# Tuning an antibody against a Streptomyces DUF2004 protein

The target is a DUF2004 domain-containing protein from Streptomyces, possibly just one domain of it: MLLLGTGDRVQARRLLPRLRRAVEDSAVLQQRAVEAVVHRFSTAPPTEEELTQSHADLLLDTVVVDDEREVVLHLNDSCGEHIMDGYWPAVRFDAQNQVADVTIET

The starting binder is an antibody Fv: VH: QVQLQQPGAELVRPGASVKLSCKASGYTFTNLFMNWFKQRPDQGLEWIGRIRTSDGTTHYNQKFKDKAILTVDRSSSTAYMQLSSLTSEDSAVYYCTRDEFEDGDIIGFKYWGQGTSVTVSS VL: DVVMTQTPLSLPVSLGDQASISCRSSQTFKHPLRPLFFHWYLQKPGQSPKLLIYKASERASGVPDRFSGSGSGTDFTLKISRVEAEDLGVYFCSQEFRLPITFGGGTKLEIK

Predicted structure:
């Protein structure tokens, strides 16, 4: 899902370029987001199998642009019912598409 | 500070229903889940289910799907669990507890109610 | 359902002893995020459970450093380096990754 963080038409026009760039870069952003979540929350270095499983399990759900420079990717866990249903990792990227923050959002 | 307030005891008859309350205070309205647990004397904890206070989304342990109904009243910040068709097997302490995700960390069940002791008396 | 098996069921100790409690999951934690949902709780007599260790090894706020948690795969351990009277009670491990959320059966830490 693609969201602009405004209901104002003038502001929406200002945010569209960032959203478009995020969509164009989405494969790279998704890969960086998954790796950022794993590194932020793992208690030990992950194995290659665990990283491969994380890329399969953590799927891009929503791209949010509420600022002309930054973008937030919300991920969803596809593993069926578990505690993460209804909570999701979110990764904020700066204007250079580098990870700025990783959170668990509700 | 977050507090979860539960009544201390309920005495009920077999076959009846009871509605247990869990009043939350000390936080802003959130998407956090309120969880409910059953604990019989000198026994472990059984998860009954959970409800998201913002929108009423529920997840139930299959064992309790025909026993418990979870609801929330957002205006009073109160979660409810209704237990139906009570038997002696339902006599237990029932806890509410909140999922906690702070500063991007998962920290488990930090805040617990004091528990409601339900006694089903024939 | 994921079964959490604790051993021992009862752990008699003298004050000042080291205590070790084991928990085994019927499912392995192969996904890097799964340890985030393995926790330890203490329930003192007449009280609600209290969070001690989250993410398998992180002490909750206010928990003394004599408590430590470790583990990988299916096996997790809680250690108390020097048992004090305030540590007595029932210890539970939990997995909170798969629904239904499941707790171990408990380990009662008690004086010999």
């Amino acid at each position: 899902m693609l969201l602009l963080g405004t209901g104002d038409r003038v502001q929406a026009r200002r945010l569209l370029p960032r959203l478009r760039r995020a969509v164009e870069d989405s494969a790279v952003l998704q890969q960086r987001a998954v790796e950022a979540v794993v590194h932020r929350f793992s208690t030990a270095p992950p194995t290659e199998e665990e990283l491969t499983q994380s890329h399969a399990d953590l799927l891009l759900d929503t791209v949010v642009v509420d600022d002309e420079r930054e973008v937030v990717l919300h991920l969803n866990d596809s593993c069926g019912e578990h505690i993460m249903d209804g909570y999701w990792p979110a990764v904020r990227f700066d204007a250079q598409n580098q990870v700025a923050d990783v959170t668990i959002e509700t | 500070q977050v507090q979860l307030q539960q009544p201390g005891a309920e005495l009920v008859r077999p076959g009846a229903s009871v509605k247990l309350s869990c009043k939350a205070s000390g936080y802003t309205f959130t998407n956090l889940f309120m969880n409910w647990f059953k604990q019989r004397p000198d026994q472990g904890l059984e998860w009954i289910g959970r409800i998201r206070t913002s929108d009423g989304t529920t997840h139930y342990n299959q064992k309790f799907k025909d026993k418990a109904i979870l609801t929330v009243d957002r205006s009073s910040s109160t979660a409810y669990m209704q237990l139906s068709s009570l038997t002696s097997e339902d006599s237990a302490v029932y806890y509410c507890t909140r999922d906690e995700f702070e500063d991007g960390d998962i920290i488990g069940f930090k805040y617990w109610g004091q528990g409601t002791s339900v006694t089903v008396s024939s | 359902d994921v079964v959490m098996t604790q051993t021992p069921l009862s752990l008699p100790v003298s004050l000042g002893d080291q205590a070790s409690i084991s928990c085994r999951s019927s499912q392995t934690f192969k996904h890097p995020l799964r340890p985030l949902f393995f926790h330890w709780y203490l329930q003192k007599p007449g009280q609600s459970p209290k969070l001690l260790i989250y993410k398998a090894s992180e002490r909750a706020s206010g928990v003394p450093d004599r408590f430590s948690g470790s583990g990988s795969g299916t096996d997790f351990t809680l250690k108390i380096s020097r048992v004090e009277a305030e540590d007595l009670g029932v210890y539970f491990c939990s997995q909170e990754f798969r629904l239904p959320i499941t707790f171990g059966g408990g380990t009662k830490l008690e004086i010999k």

The target site spans helical residues such as V38, F41 and S54, a loop from H82 to Y87, and a strand carrying I104, with T106 just beyond. Numbering is sequential along each chain shown.

Nothing here is measured at the bench: structures and binding effects alike are computed. Each variant is built on the current lead, the best design so far, and compared with it.

## Around the helices and the strand

Q: The starting design has no reliable pose, so its contacts are unknown. Would heavy-chain D105T with light-chain P32I and R34Q count as affinity maturation?

A: Yes, predicted affinity improves, and this becomes the current lead. Heavy-chain T105 rests on target I104, and light-chain I32 on target V38 and S42; light-chain Q34 has no steady partner. Less charge and new nonpolar packing plausibly help, though no swap can be credited alone.

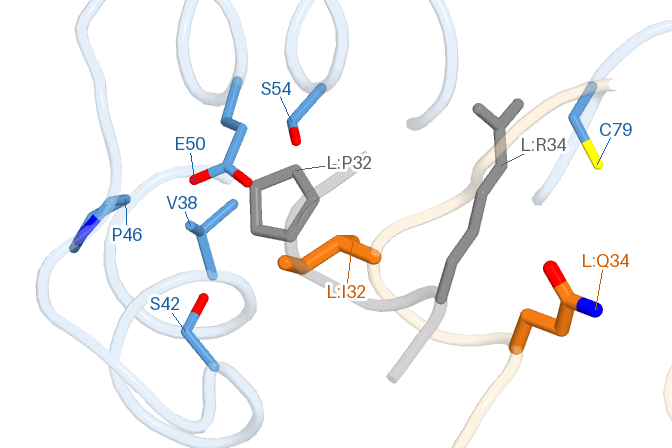
Light-chain P32I and R34Q with target V38, S42 and E50, showing old side chains in gray, new ones in orange and target residues in blue. Dashes in these pictures mark polar contacts in a single prediction; the text goes by what most predictions agree on, which may be fewer bonds.

Q: Heavy-chain G104 hydrogen-bonds backbone to backbone with target I104, heavy-chain I106 touches target Y87, and light-chain R98 forms a salt bridge with target E81. Is the variant with heavy-chain G104L and I106L plus light-chain R98G a stronger binder?

A: No, it is predicted to be much weaker, with no dependable pose. Leucine may distort the backbone pairing that glycine allows, and the salt bridge cannot survive without its positive charge.

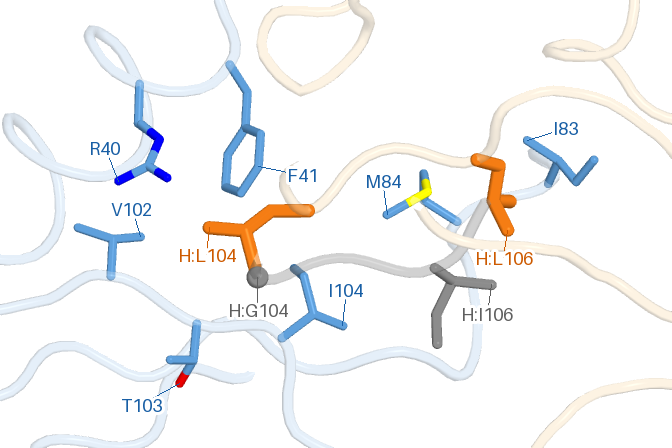
Heavy-chain G104L and I106L with target F41, M84 and I104.

Q: Heavy-chain L32 grazes target T106, while heavy-chain R52 and D99 hydrogen-bond to target T106 and Y87, respectively. If we swap in heavy-chain L32Q, R52N and D99E, does the binder hold on any differently?

A: Yes, its modelled hold weakens. The pose is uncertain, so contacts cannot tell us why.

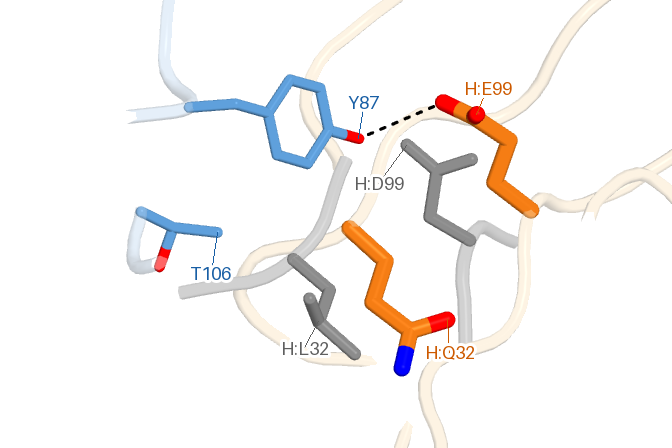
Heavy-chain D99E and L32Q with target Y87 and T106.

Q: Heavy-chain F33 lies against target Y87, heavy-chain T105 against target I104, and light-chain I32 against target V38 and S42. What consequence do heavy-chain F33Y and T105D plus light-chain I32P have for binding?

A: Predicted binding becomes far weaker, and no clear pose emerges. Two swaps restore starting residues, probably undoing the packing gained earlier.

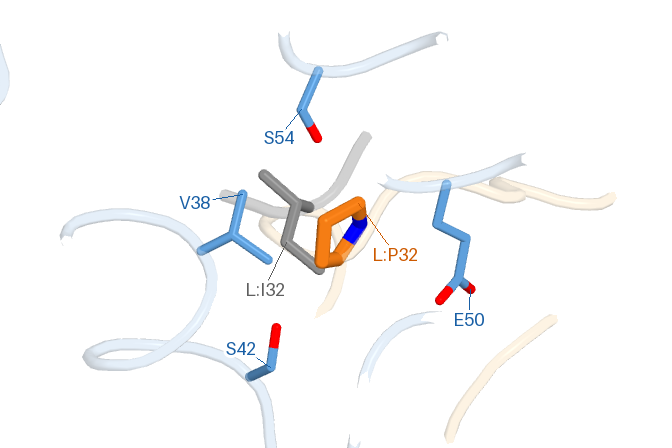
Light-chain I32P with target V38, S42, E50 and S54.

## The target's loop and its surroundings

Q: Light-chain I32 meets target V38 and S42, light-chain F97 covers target I83 and M84 with a backbone bond to the latter, and light-chain R98 pairs with target E81. Do light-chain I32N, F97M and R98K improve recognition?

A: No, computed recognition worsens sharply, leaving no trustworthy pose. Polar asparagine may suit target V38 poorly, and methionine may not replace an aromatic ring against the loop.

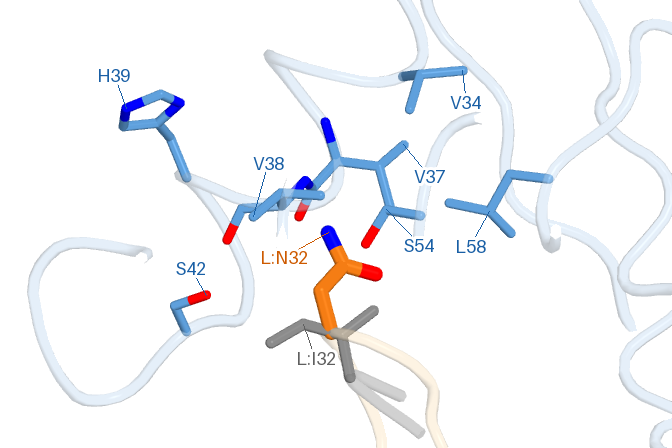
Light-chain I32N laid onto the earlier design's pose, with target V37, V38 and S42.

Q: Heavy-chain R52 hydrogen-bonds to target T106, while heavy-chain T57 and light-chain P35 make no lasting target contact. Would heavy-chain R52H and T57D plus light-chain P35L make the binder better?

A: Probably, yes: the predicted gain is large, and this becomes the current lead. Heavy-chain H52 now sits against target T106, while the other new residues still lack steady partners. Heavy-chain F33 gains contact with target T106, heavy-chain F101 with target Y87, and light-chain H31 hydrogen-bonds to target S54. Some packing disappears, including heavy-chain T105 on target I104, but so does a close approach between positively charged light-chain K55 and target R40. The benefit may come from the whole interface resettling.

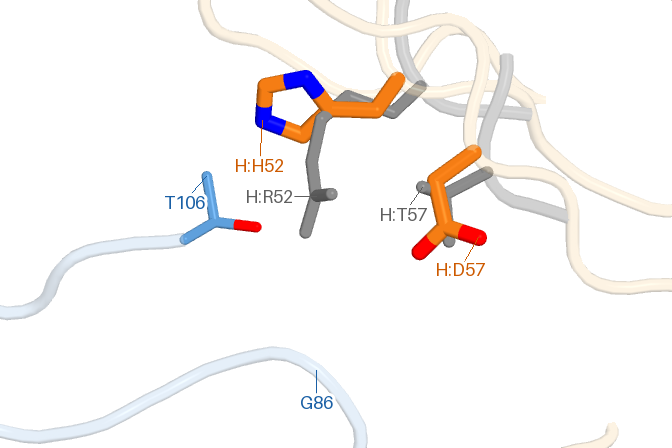
Heavy-chain R52H and T57D with target G86 and T106.

Q: Heavy-chain R50 and the backbone of light-chain L99 hydrogen-bond to target D85, while light-chain R98 forms salt bridges with target E81 and D85. Would heavy-chain R50Y with light-chain R98I and L99F mature affinity?

A: No, predicted affinity erodes badly, and the binder cannot be placed reliably. Hydrophobic side chains are likely poor substitutes for arginines beside this acidic loop.

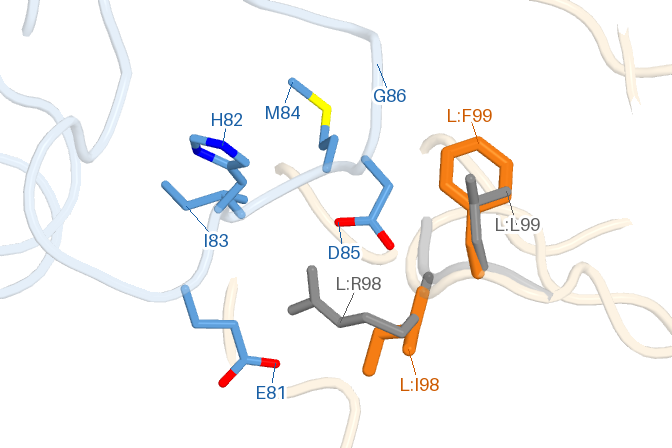
Light-chain R98I and L99F laid onto the earlier design's pose, with target E81, H82 and D85.

Q: Hydrogen bonds link heavy-chain D99 to target Y87, the backbone of heavy-chain D103 to target R40, and light-chain Q34 to the backbone of target I83. Is the variant with heavy-chain D99E and D103T plus light-chain Q34E stronger?

A: No, it is modelled as far weaker. Both heavy-chain bonds persist, but light-chain E34 only leans on target I83, plausibly because glutamate lacks glutamine's hydrogen-bond donor. Despite new packing elsewhere, heavy-chain F33 and H52 also let go of target T106.

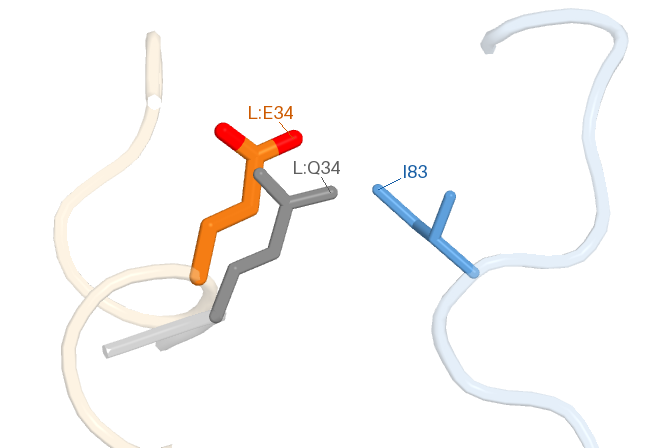
Light-chain Q34E with target I83.

## The hydrophobic patch and its polar neighbors

Q: Heavy-chain T105 brushes target R40, F41 and I104, light-chain L36 rests on the latter two, and light-chain L99 contacts target D85. If we swap in heavy-chain T105M with light-chain L36Y and L99S, does the hold change?

A: Yes, the predicted grip loosens. Heavy-chain M105 packs against target F41 and I104. Light-chain Y36 bonds to the backbone of target F41 but leaves target I104, and light-chain S99 bonds to target D85 through its side chain instead of its backbone. Losses elsewhere, including the bond from light-chain H31 to target S54, may outweigh the gains.

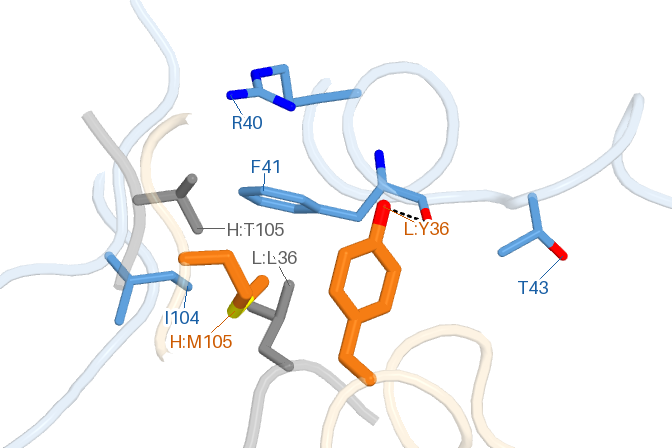
Light-chain L36Y and heavy-chain T105M with target R40, F41 and I104.

Q: Heavy-chain F33 touches target Y87 and T106, light-chain F37 touches target M84 and Y87, and light-chain L99 meets target D85. What do heavy-chain F33M plus light-chain F37P and L99Y do to binding?

A: Computed binding becomes much weaker, without a settled pose. Removing aromatic rings around target Y87 is a likely cause, and proline may also bend the binder's loop.

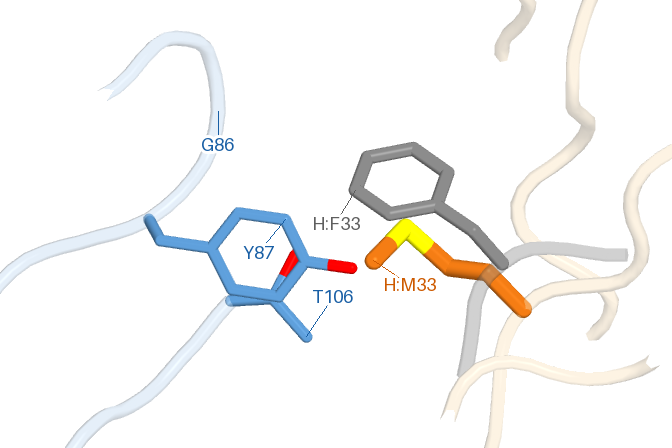
Heavy-chain F33M laid onto the earlier design's pose, with target G86, Y87 and T106.

Q: Light-chain I32 covers target V38, F41 and S42, while light-chain Q34 and K55 bond to the backbones of target I83 and F41, respectively. Do light-chain I32S, Q34M and K55F confer better recognition?

A: No, predicted recognition worsens. Serine only skims the target, and methionine and phenylalanine touch the old partners without hydrogen-bonding. Thinner packing and lost polar contacts probably share the blame.

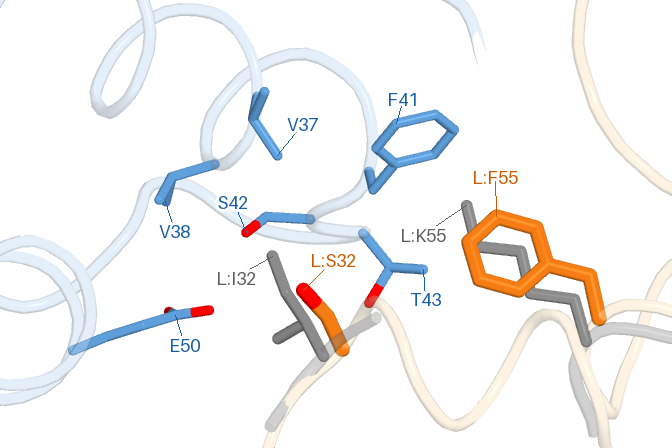
Light-chain I32S and K55F with target V38, F41 and S42.

Q: Heavy-chain D99 bonds to target Y87, light-chain H31 to target S54, and the backbone of light-chain L99 to target D85. Would heavy-chain D99Y with light-chain H31F and L99Y make the binder better?

A: Probably not; it looks far worse in the prediction, with no convincing pose. Phenylalanine cannot make histidine's hydrogen bond, and the tyrosines may crowd the target's loop.

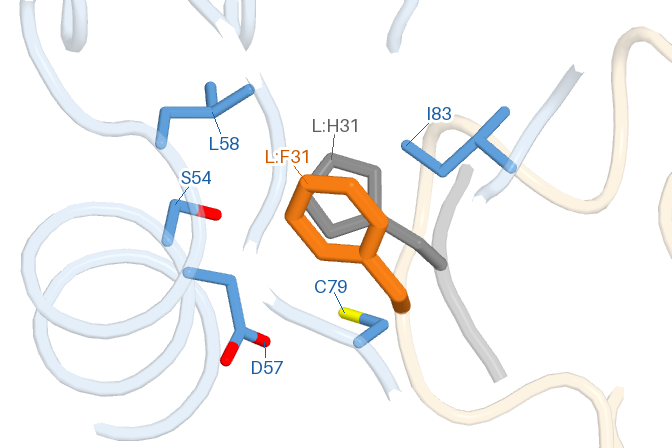
Light-chain H31F with target S54, D57 and I83.

Q: Light-chain L33 nestles among target V37, F41, L58, M84 and P89. Heavy-chain R50 and light-chain Q34 bond to the target backbone at D85 and I83, respectively. Would heavy-chain R50L with light-chain L33R and Q34S be affinity-maturing?

A: No, expected affinity falls steeply, and the pose is unresolved. Arginine would likely force a charge into a greasy pocket, while the other swaps put the hydrogen bonds at risk.

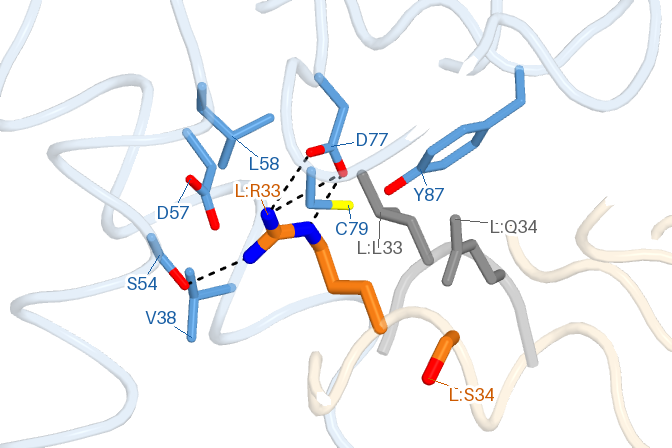
Light-chain L33R and Q34S with target V38, D57, L58 and Y87.

## Around target D85

Q: Light-chain L99 lies against target D85 and bonds to it through its own backbone; heavy-chain L32 and K110 have no stable target contact. If we swap in heavy-chain L32D and K110A with light-chain L99T, does the binder hold on differently?

A: Yes, it is predicted to hold on better and becomes the current lead. Light-chain T99 keeps the backbone bond and adds a side-chain bond to target D85. Heavy-chain D32 grazes target T106, heavy-chain H52 gains a hydrogen bond there, and heavy-chain A110 has no steady partner. The added bonds plausibly help, though the swaps are not tested separately.

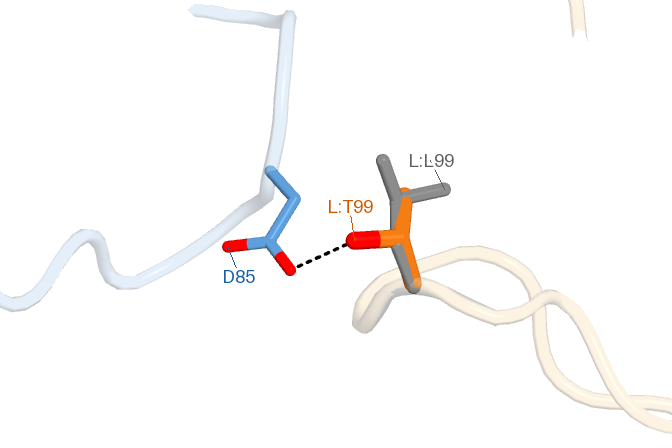
Light-chain L99T with target D85.

Q: Light-chain L36 rests on target F41 and I104, light-chain R98 engages target H82 and D85, and light-chain T99 bonds to target D85. What consequence do light-chain L36K, R98N and T99N have?

A: Modelled binding becomes far weaker, with no credible pose. Likely reasons are a charge on the hydrophobic patch and loss of the salt bridge to target D85.

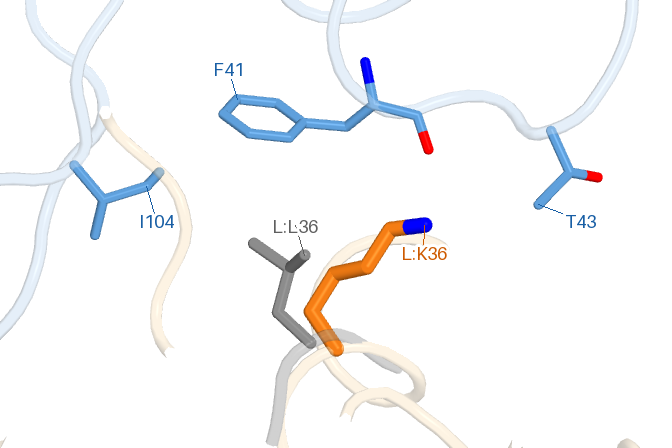
Light-chain L36K laid onto the earlier design's pose, with target F41, T43 and I104.

## The whole interface

The best design carries heavy-chain L32D, R52H, T57D, D105T and K110A with light-chain P32I, R34Q, P35L and L99T. It is predicted to bind far better than the start, with moderate confidence in its interface.

Its sequence is: VH: QVQLQQPGAELVRPGASVKLSCKASGYTFTNDFMNWFKQRPDQGLEWIGRIHTSDGDTHYNQKFKDKAILTVDRSSSTAYMQLSSLTSEDSAVYYCTRDEFEDGTIIGFAYWGQGTSVTVSS VL: DVVMTQTPLSLPVSLGDQASISCRSSQTFKHILQLLFFHWYLQKPGQSPKLLIYKASERASGVPDRFSGSGSGTDFTLKISRVEAEDLGVYFCSQEFRTPITFGGGTKLEIK

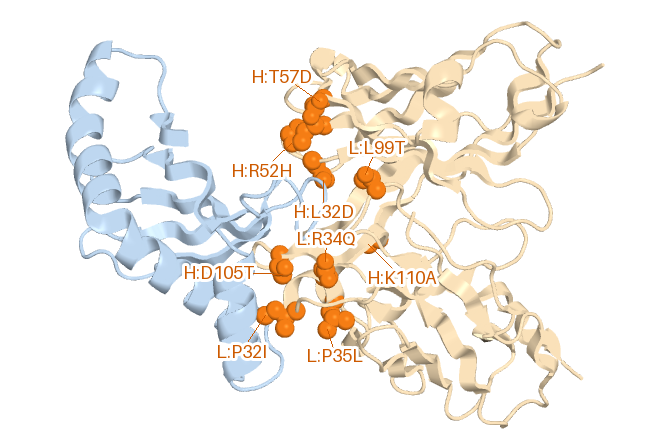
The final complex, with the target pale blue, the binder pale orange and side chains that differ from the start as orange spheres.

Because swaps come in groups, preferences at single positions are inferences. The predictions favor aliphatic side chains at light-chain 32, 33 and 36 around target F41. Target Y87 appears to want aromatic neighbors at heavy-chain 33 and 101 and light-chain 37, plus acidic hydrogen-bond partners at heavy-chain 99 and light-chain 96.

For target D85, the predictions favor arginines at heavy-chain 50 and light-chain 98, with compact, polar threonine at light-chain 99. They also favor hydrogen bonds from light-chain H31 and Q34 to target S54 and I83, histidine at heavy-chain 52 beside target T106, and glycine at heavy-chain 104 against the target's strand.

They argue against charges on the hydrophobic patch, proline or small polar residues at light-chain 32, bulky aromatics at light-chain 99, and trading established hydrogen bonds for extra packing.